Target, a bacterial protein-tyrosine-phosphatase: MEKVLFVCLGNICRSPTAHGVMQSIVTEKQLSQRIFVDSAGTASYHVGQPADIRSREHAQKRGYQLDSRARQFTSADFEDFDWIIAMDDSNFDNIMALATTPAHRKKVHRFMSFCPGYQNKFTQVPDPYYDGESGFETVLDIVEEGCQHLLLQLEKAF

Starting design, an 81-residue minibinder: SREEVNKVLLALFNEFKPRVEELSTVEEILEVLKEIREVFEERGLSDRDLRDFVKMMIYVFEMSIGLPGIAREIFERWKRM

Backbone model:
């Protein structure tokens, strides 16, 4: 079982979107017994809340369900997950600040490392909240590509 | 320890959240964000934690008033204060 965790700041926009898109791909390919998907936030401010309504609506129009509830990333996640994927630089730095071993650090990846089609335009998955009216669609475009490439990496471990 | 800092940040967030939910104007939220900066300075909390806290508090405000699209303006104005 490969275990994948997507992490952003609040676990209400970007990481729930990655979570929902990846879950849809895993389910469609009948890989639910091989790949476990979850998401978390580097902050706890919105713990228990569903994904942002705008994120949910934009995802739903593409056929994705964002059913997650916000939770905080903790050091226990280093033991529980094989892949810890930061949506932006701040997320990456906050996760790495909790890492205590080289083995922990090797689990942490930037989401954009899976997005060859967008790396020239974006160094981070943009925060849809601050990046204009099309921000929610832009996140979905990036996340769709990144999740497909991440799946290819996971399949190599099978 | 980071765990101790996270507990302090959550307690502060829960203190400010209901106050922010009662606000209705950009000028009102900017005054509360100014107070938040002063509290962070008094407690020696980091600028990175302040920025993340402020982003999440602006989210609370925008959702409370139901007026999308103002978060960037509020954040940029706060940074210049």
């Amino acid at each position: 079982m490969e275990k994948v965790l997507f992490v952003c700041l609040g676990n209400i926009c970007r990481s729930p979107t990655a979570h929902g898109v990846m879950q849809s791909i895993v389910t469609e390919k009948q890989l639910s017994q091989r790949i476990f998907v979850d998401s978390a936030g580097t902050a706890s401010y919105h713990v228990g809340q569903p994904a942002d309504i705008r994120s949910r609506e934009h995802a739903q129009k593409r056929g994705y369900q964002l059913d997650s509830r916000a939770r905080q990333f903790t050091s226990a996640d280093f033991e529980d997950f094989d892949w810890i994927i930061a949506m932006d630089d701040s997320n990456f730095d906050n996760i790495m600040a909790l890492a205590t071993t080289p083995a922990h650090r090797k689990k942490v990846h930037r989401f954009m490392s899976f997005c060859p089609g967008y790396q020239n335009k974006f160094t981070q998955v943009p925060d849809p909240y601050y990046d204009g009216e099309s921000g929610f669609e832009t996140v979905l475009d990036i996340v769709e590509e990144g999740c497909q490439h991440l799946l290819l990496q996971l399949e190599k471990a099978f | 320890s980071r765990e101790e800092v996270n507990k302090v940040l959550l307690a502060l967030f829960n203190e400010f959240k209901p106050r922010v939910e009662e606000l209705s104007t950009v000028e009102e939220i900017l005054e509360v964000l100014k107070e938040i900066r002063e509290v962070f300075e008094e407690r020696g909390l980091s600028d990175r934690d302040l920025r993340d806290f402020v982003k999440m508090m602006i989210y609370v405000f925008e959702m409370s008033i139901g007026l999308p699209g103002i978060a960037r303006e509020i954040f940029e104005r706060w940074k210049r204060m």

The site comprised target loop residues, including Leu9, Ile12, Tyr45 and His46, and helical residues, including Arg54, Asn94, Tyr129, Tyr130 and Asp131. Binder helix 1 lay against target Tyr45, helix 3 spanned the site, and helix 4 rested on target Tyr130. All structures and outcomes described here were computed, and none was measured. Each trial applied swaps to the best binder so far, called the reference.

## Trial 1: positions 13 and 59

With tyrosine in place of Phe13 and alanine in place of Tyr59, the modelled interface deteriorated sharply, and no reliable binding mode emerged. Binder Phe13 had packed against target Tyr45, while binder Tyr59 had contacted target Ile12, His46 and Tyr129 and hydrogen-bonded to target Asp52. Alanine lacks both ring and hydroxyl, a plausible cause, although the added hydroxyl at 13 may have contributed.

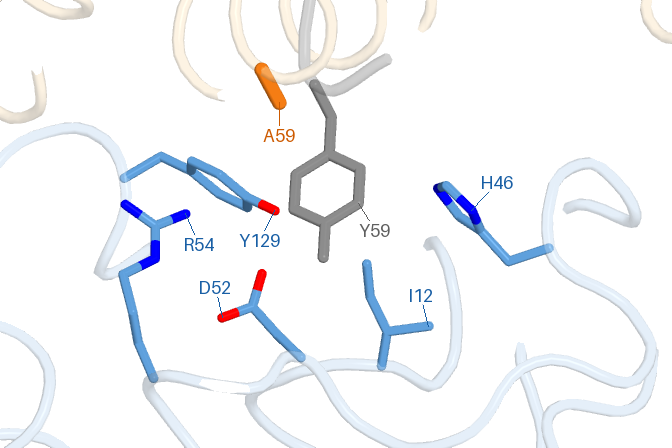
Alanine in place of Tyr59 near target Ile12, His46, Asp52 and Tyr129, with the old side chain gray, the new one orange and target residues blue. The close-ups each come from a single predicted structure, whose polar contacts are dashed; only those that persist from model to model count as bonds in the text.

## Trial 2: positions 53 and 56

Arginine in place of Phe53, with leucine in place of Met56, gave lower predicted affinity. Both original side chains had packed against target Tyr45, and Met56 also against target Leu9. The binder shifted, leaving Arg53 without a stable partner and Leu56 against target Ala43. Although new contacts formed elsewhere, the links to target Asp52 and Arg54 broke. Reduced nonpolar cover on target Tyr45 may have let the binder slide.

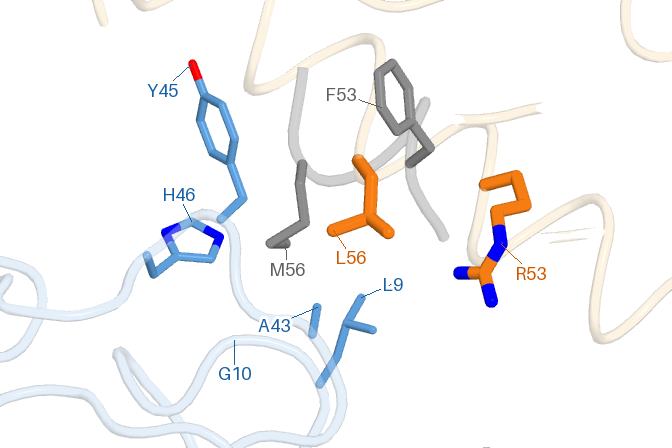
Arginine in place of Phe53 and leucine in place of Met56, with target Leu9, Ala43 and Tyr45.

## Trial 3: positions 56, 68 and 79

The predicted effect of aspartate in place of Met56, glycine in place of Pro68 and glutamate in place of Lys79 was negative. Binder Asp56 kept contact with target Tyr45 and hydrogen-bonded to target His46, but no longer reached target Leu9, perhaps being too short. Binder Phe53 left target Tyr45, and the salt bridge from binder Glu62 to target Arg54 was lost. Positions 68 and 79 had little or no target contact, though glycine could have loosened its loop.

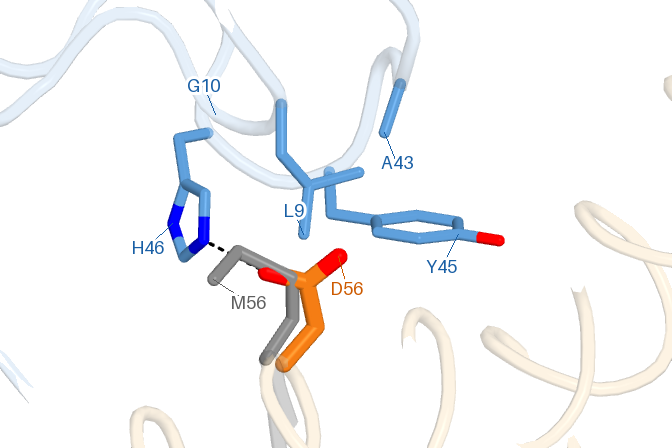
Aspartate in place of Met56, with target Leu9, Tyr45 and His46.

## Trial 4: positions 12 and 53

A design with isoleucine in place of Leu12 and leucine in place of Phe53 was superior by the score and became the reference. Binder Leu53 packed against target Tyr45 as phenylalanine had, so an aromatic ring appeared unnecessary there. Binder position 12 made no lasting target contact in either form. The contacts did not explain the gain, since binder Lys55 lost a backbone hydrogen bond to target Tyr130 and binder Glu62 stopped packing against target Tyr129.

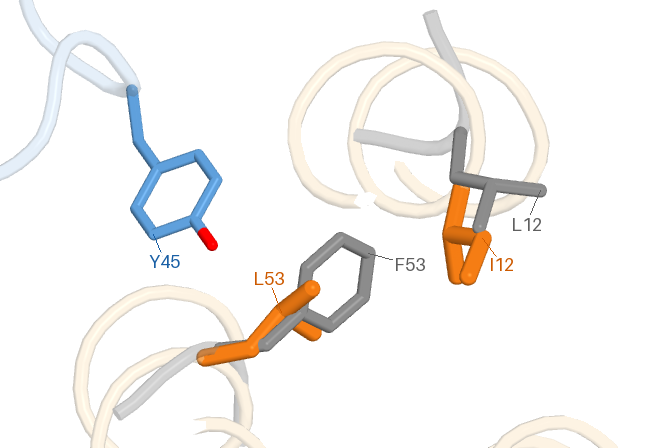
Isoleucine in place of Leu12 and leucine in place of Phe53, with target Tyr45.

## Trial 5: positions 56 and 72

Isoleucine in place of Met56 and lysine in place of Arg72 lowered predicted affinity. Binder Ile56 retained methionine's contacts with target Leu9, Tyr45 and His46, although binder Leu9 came off target Tyr45. Binder Lys72 still lay against target Tyr130 but lacked arginine's salt bridge to target Asp131. Arginine's longer reach and broad charged end may suit that pairing better.

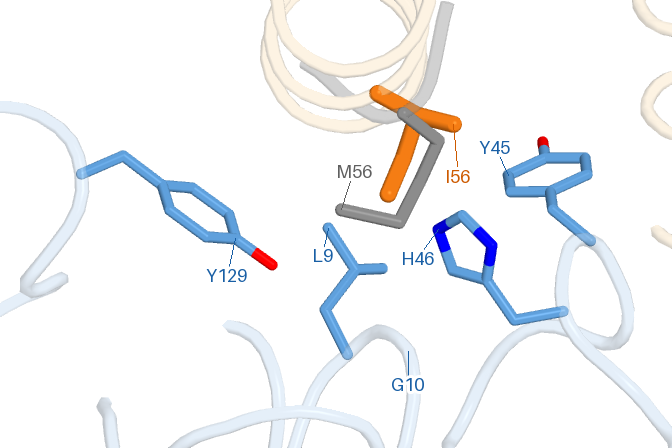
Isoleucine in place of Met56, with target Leu9, Tyr45 and His46.

## Trial 6: positions 9 and 72

Tryptophan in place of Leu9, together with valine in place of Arg72, had a strongly negative predicted effect. Binder position 9 moved from target Tyr45 to Ala43, and binder Leu53 also lost target Tyr45, suggesting that the large ring disturbed this cluster. Short, uncharged Val72 only grazed target Tyr129, forfeiting arginine's contacts with target Tyr130 and Asp131. Either change could account for the decline.

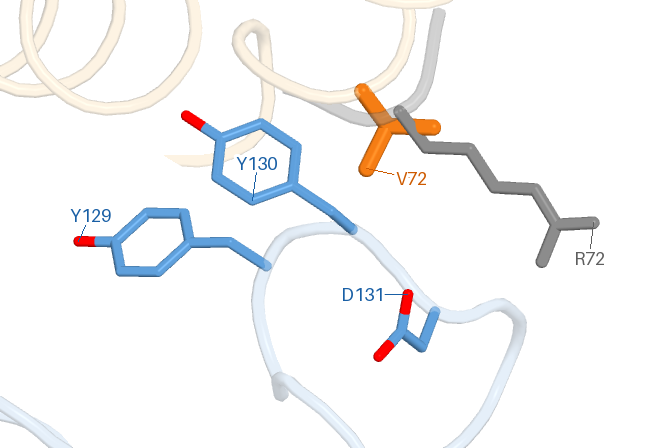
Valine in place of Arg72, with target Tyr129, Tyr130 and Asp131.

## Trial 7: positions 56 and 62

With glutamate in place of Met56 and aspartate in place of Glu62, the modelled interface improved, and both swaps were carried forward. Binder Glu56 kept the packing against target Leu9 and Tyr45 and hydrogen-bonded to target His46, despite the like charge of target Asp127 nearby. One carbon longer than aspartate, it apparently combined reach with a polar tip. Binder Asp62 preserved the salt bridge to target Arg54. Hydrogen bonds also appeared from binder Asp52 to target Asn94 and, through the backbone, between binder Lys55 and target Tyr129.

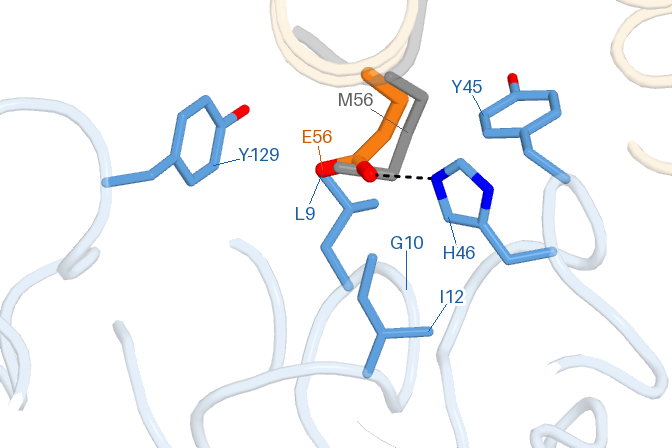
Glutamate in place of Met56, with target Leu9, Tyr45 and His46.

## Trial 8: positions 3 and 13

Asparagine in place of Glu3 and isoleucine in place of Phe13 made the design far inferior by the score. Binder position 3 went from no stable contact to merely brushing target Leu98. Binder Ile13 still touched target Tyr45, but binder Leu10 and Leu53 no longer did, and the bond from binder Asp52 to target Asn94 disappeared. Phenylalanine's flat ring may have organized the surrounding packing in a way isoleucine could not.

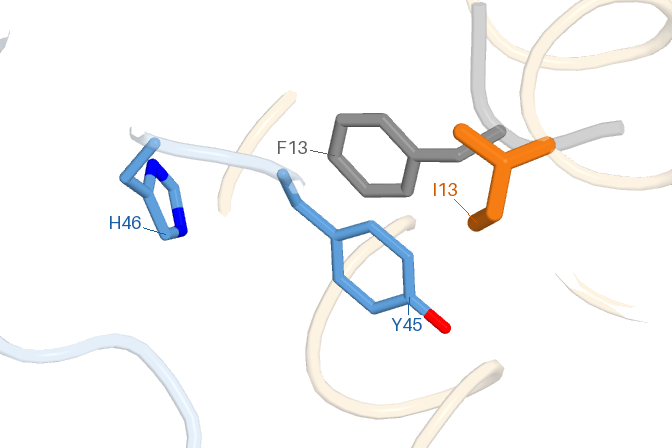
Isoleucine in place of Phe13, with target Tyr45 and His46.

## Trial 9: positions 48, 65 and 75

Predicted affinity was higher with histidine in place of Arg48, threonine in place of Ile65 and glutamate in place of Phe75, and this design became the reference. Binder Arg48 had touched target Ser90 and formed a salt bridge with target Asp93. The more compact His48 instead packed against target Asn94 and hydrogen-bonded to it. Binder Glu75 stayed against target Tyr130, position 65 remained off the interface, and binder Lys55 gained contact with target Leu9. No single swap could be credited.

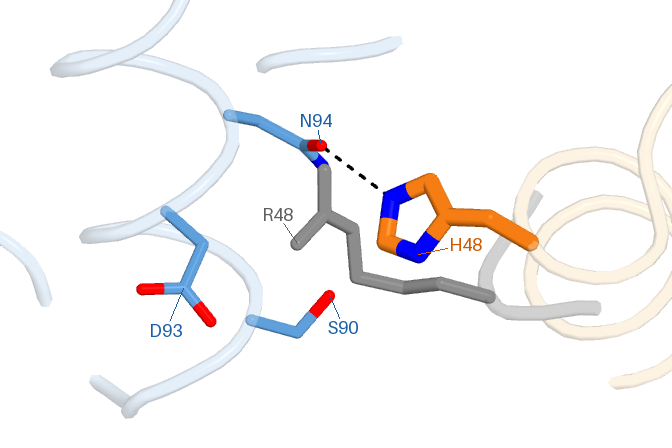
Histidine in place of Arg48, with target Ser90, Asp93 and Asn94.

## Trial 10: positions 11, 48 and 62

Glutamate in place of Ala11, asparagine in place of His48 and glutamate in place of Asp62 left the design about level by the score, so the reference stood. Binder Asn48 kept the hydrogen bond to target Asn94 without histidine's packing, suggesting that a compact polar group sufficed. Binder Glu62 still paired with target Arg54, and position 11 stayed clear of the target.

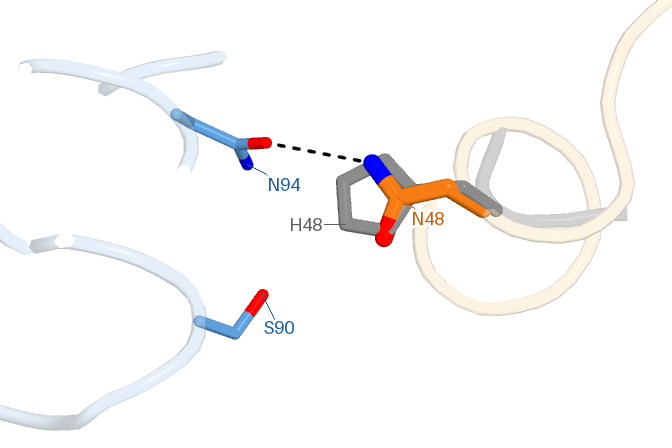
Asparagine in place of His48, with target Ser90 and Asn94.

## Trial 11: positions 8 and 62

The predicted effect of glutamate in place of Val8 and glutamate in place of Asp62 was neutral, and neither was retained. Binder position 8 had no persistent target contact, and either acid at 62 formed the salt bridge to target Arg54. Charge seemed to matter more than length here, which pointed indirectly to binder Glu56 as the source of the gain in trial 7.

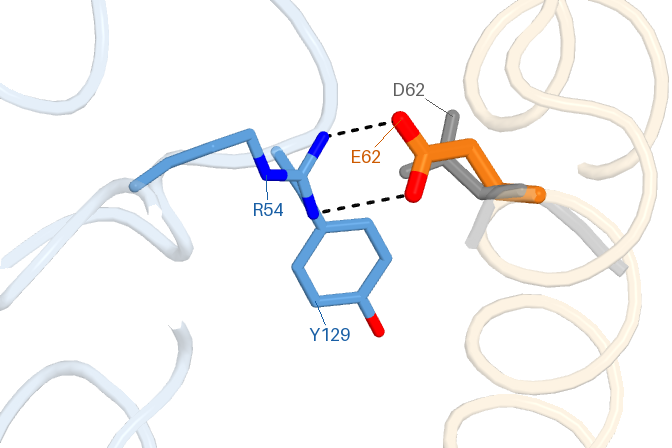
Glutamate in place of Asp62, with target Arg54 and Tyr129.

## Trial 12: positions 63 and 75

With lysine in place of Met63 and phenylalanine in place of Glu75, the modelled interface deteriorated. Binder Met63 had only skimmed target Asp52, Ile53 and Arg54, whereas Lys63 hydrogen-bonded to target Gln49. Binder position 75 touched target Tyr130 either way, but the backbone bond between binder Lys55 and target Tyr129 was lost. A positive charge near target Arg54 may have been unfavorable, though the reversion at 75 could also have been responsible.

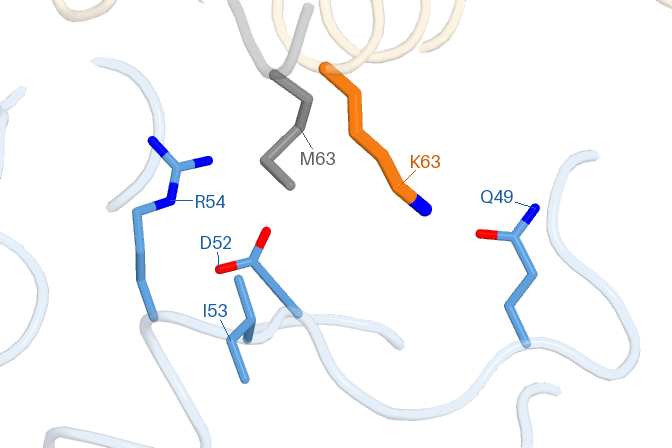
Lysine in place of Met63, with target Gln49, Asp52, Ile53 and Arg54.

## Trial 13: positions 13 and 71

Asparagine in place of Phe13 and methionine in place of Ala71 gave much lower predicted affinity. Binder Asn13 still contacted target Tyr45, but binder Leu9 and Leu10 withdrew from it, resembling the disruption seen with isoleucine at 13. A small polar amide was probably a poor substitute within this nonpolar cluster. Binder Met71 touched target Tyr129 and Tyr130, just as alanine had.

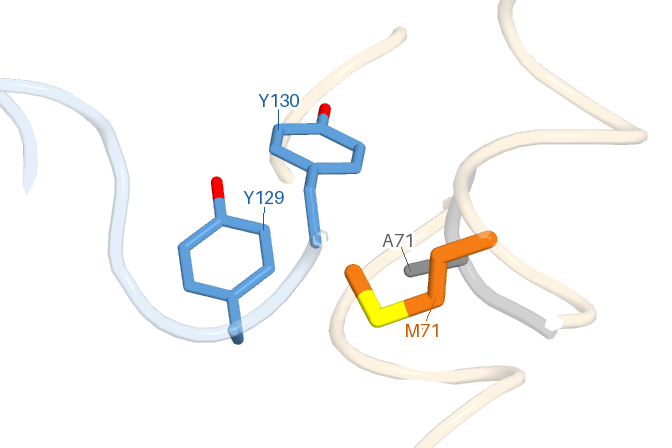
Methionine in place of Ala71, with target Tyr129 and Tyr130.

## Trial 14: positions 9, 55 and 69

The combination of phenylalanine in place of Leu9, arginine in place of Lys55 and glutamine in place of Gly69 was far inferior by the score and could not be docked with confidence. In the reference, binder Leu9 met target Tyr45, Lys55 engaged target Leu9 and Tyr129, and Gly69 grazed target Tyr130. All the replacements were larger, so crowding was possible, but there were no dependable contacts to confirm it.

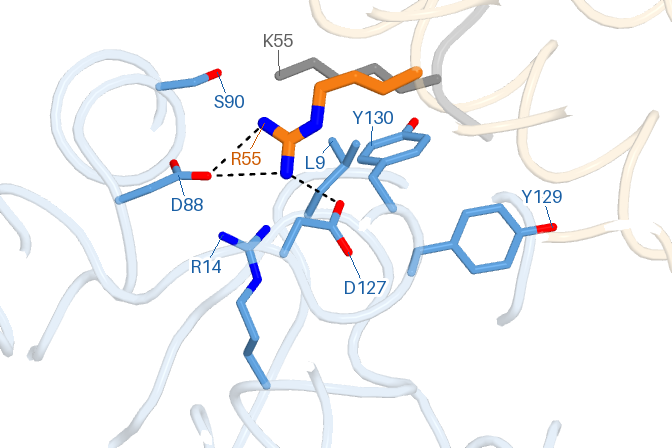
Arginine in place of Lys55, with target Leu9, Asp127, Tyr129 and Tyr130.

## Trial 15: positions 9, 69 and 71

Alanine in place of Leu9, glutamate in place of Gly69 and methionine in place of Ala71 had a negative predicted effect. Binder Ala9 scarcely reached target Tyr45, and Glu69 lost glycine's faint contact with target Tyr130. Binder Met71 again lay against target Tyr129 and Tyr130. Because this decline was milder than that of trial 13, which shared Met71, losing binder Phe13 had probably contributed there.

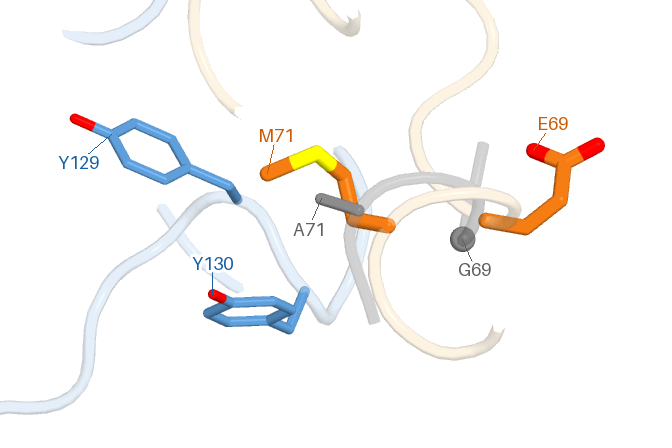
Glutamate in place of Gly69 and methionine in place of Ala71, with target Tyr129 and Tyr130.

## Trial 16: positions 9, 63 and 71

The modelled interface deteriorated markedly with valine in place of Leu9, asparagine in place of Met63 and tyrosine in place of Ala71. Binder Val9 still met target Tyr45, and Asn63 gained a hydrogen bond to target Arg54. Binder Tyr71 kept alanine's partners, target Tyr129 and Tyr130, but binder Lys55 lost its backbone bond to target Tyr129, and binder Tyr59 its packing against target Asp52. Bulk at 71 may have displaced the neighboring helix.

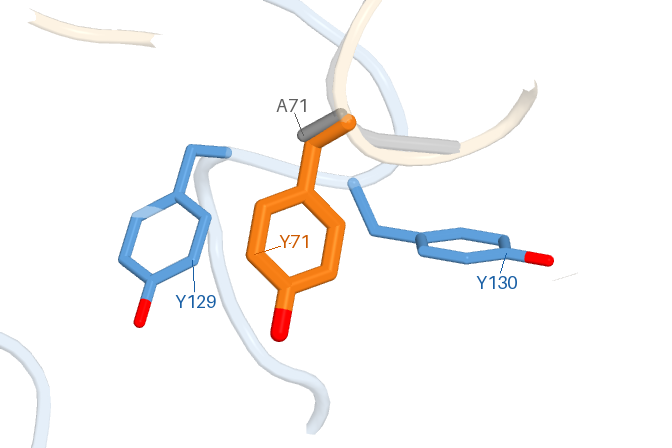
Tyrosine in place of Ala71, with target Tyr129 and Tyr130.

## Trial 17: positions 53, 55 and 72

Predicted affinity was far lower with tyrosine in place of Leu53, glutamate in place of Lys55 and glutamine in place of Arg72, and no trustworthy complex formed. The swaps put a hydroxyl into the binder's cluster around target Tyr45, reversed a charge near target Asp127 and removed the charged partner of target Asp131. Any of these could have been damaging.

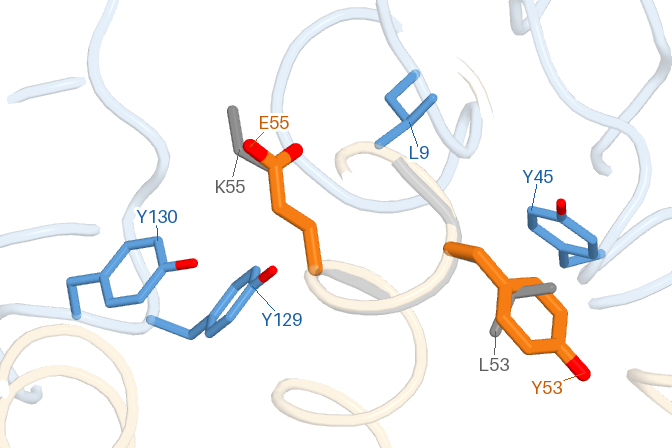
Tyrosine in place of Leu53 and glutamate in place of Lys55, overlaid on the reference pose, with target Leu9, Tyr45, Tyr129 and Tyr130.

## The resulting design

The best design came from trial 9 and carried Ile12, His48, Leu53, Glu56, Asp62, Thr65 and Glu75. It was far superior to the start by the score, with a confidently predicted interface.

Final sequence: SREEVNKVLLAIFNEFKPRVEELSTVEEILEVLKEIREVFEERGLSDHDLRDLVKEMIYVFDMSTGLPGIAREIEERWKRM

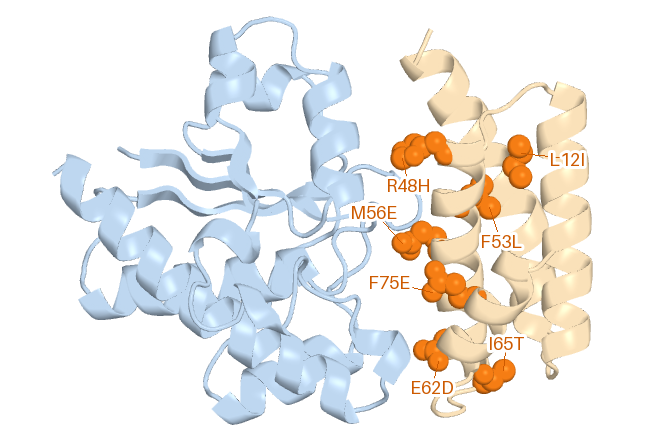
The whole final complex, with the target pale blue, the binder pale orange and side chains that differ from the start as orange spheres.

## What the target wanted

Because swaps were always combined, preferences at individual positions remained inferences. The predictions favored surrounding target Tyr45 with nonpolar binder residues: Leu9, Leu10, Phe13 and Leu53. Every design that altered binder Leu9 or Phe13 fared worse.

Along binder helix 3, they favored glutamate at 56, able both to pack against target Leu9 and Tyr45 and to bond with target His46. Tyrosine at 59 supplied a ring for target Ile12, His46 and Tyr129 and a hydroxyl for target Asp52. Either acid at 62 suited target Arg54, and histidine or asparagine at 48 suited target Asn94, which binder Asp52 also engaged. Binder Lys55 linked target Leu9 and Tyr129. On helix 4, the predictions favored a small residue at 71, arginine at 72 for target Tyr130 and Asp131, and tentatively glutamate at 75.

The changes to avoid, on these predictions, were resizing binder Leu9, adding polar groups at 13 or 53, removing the ring at 59, enlarging Ala71, and replacing Lys55 or Arg72, even with another basic residue.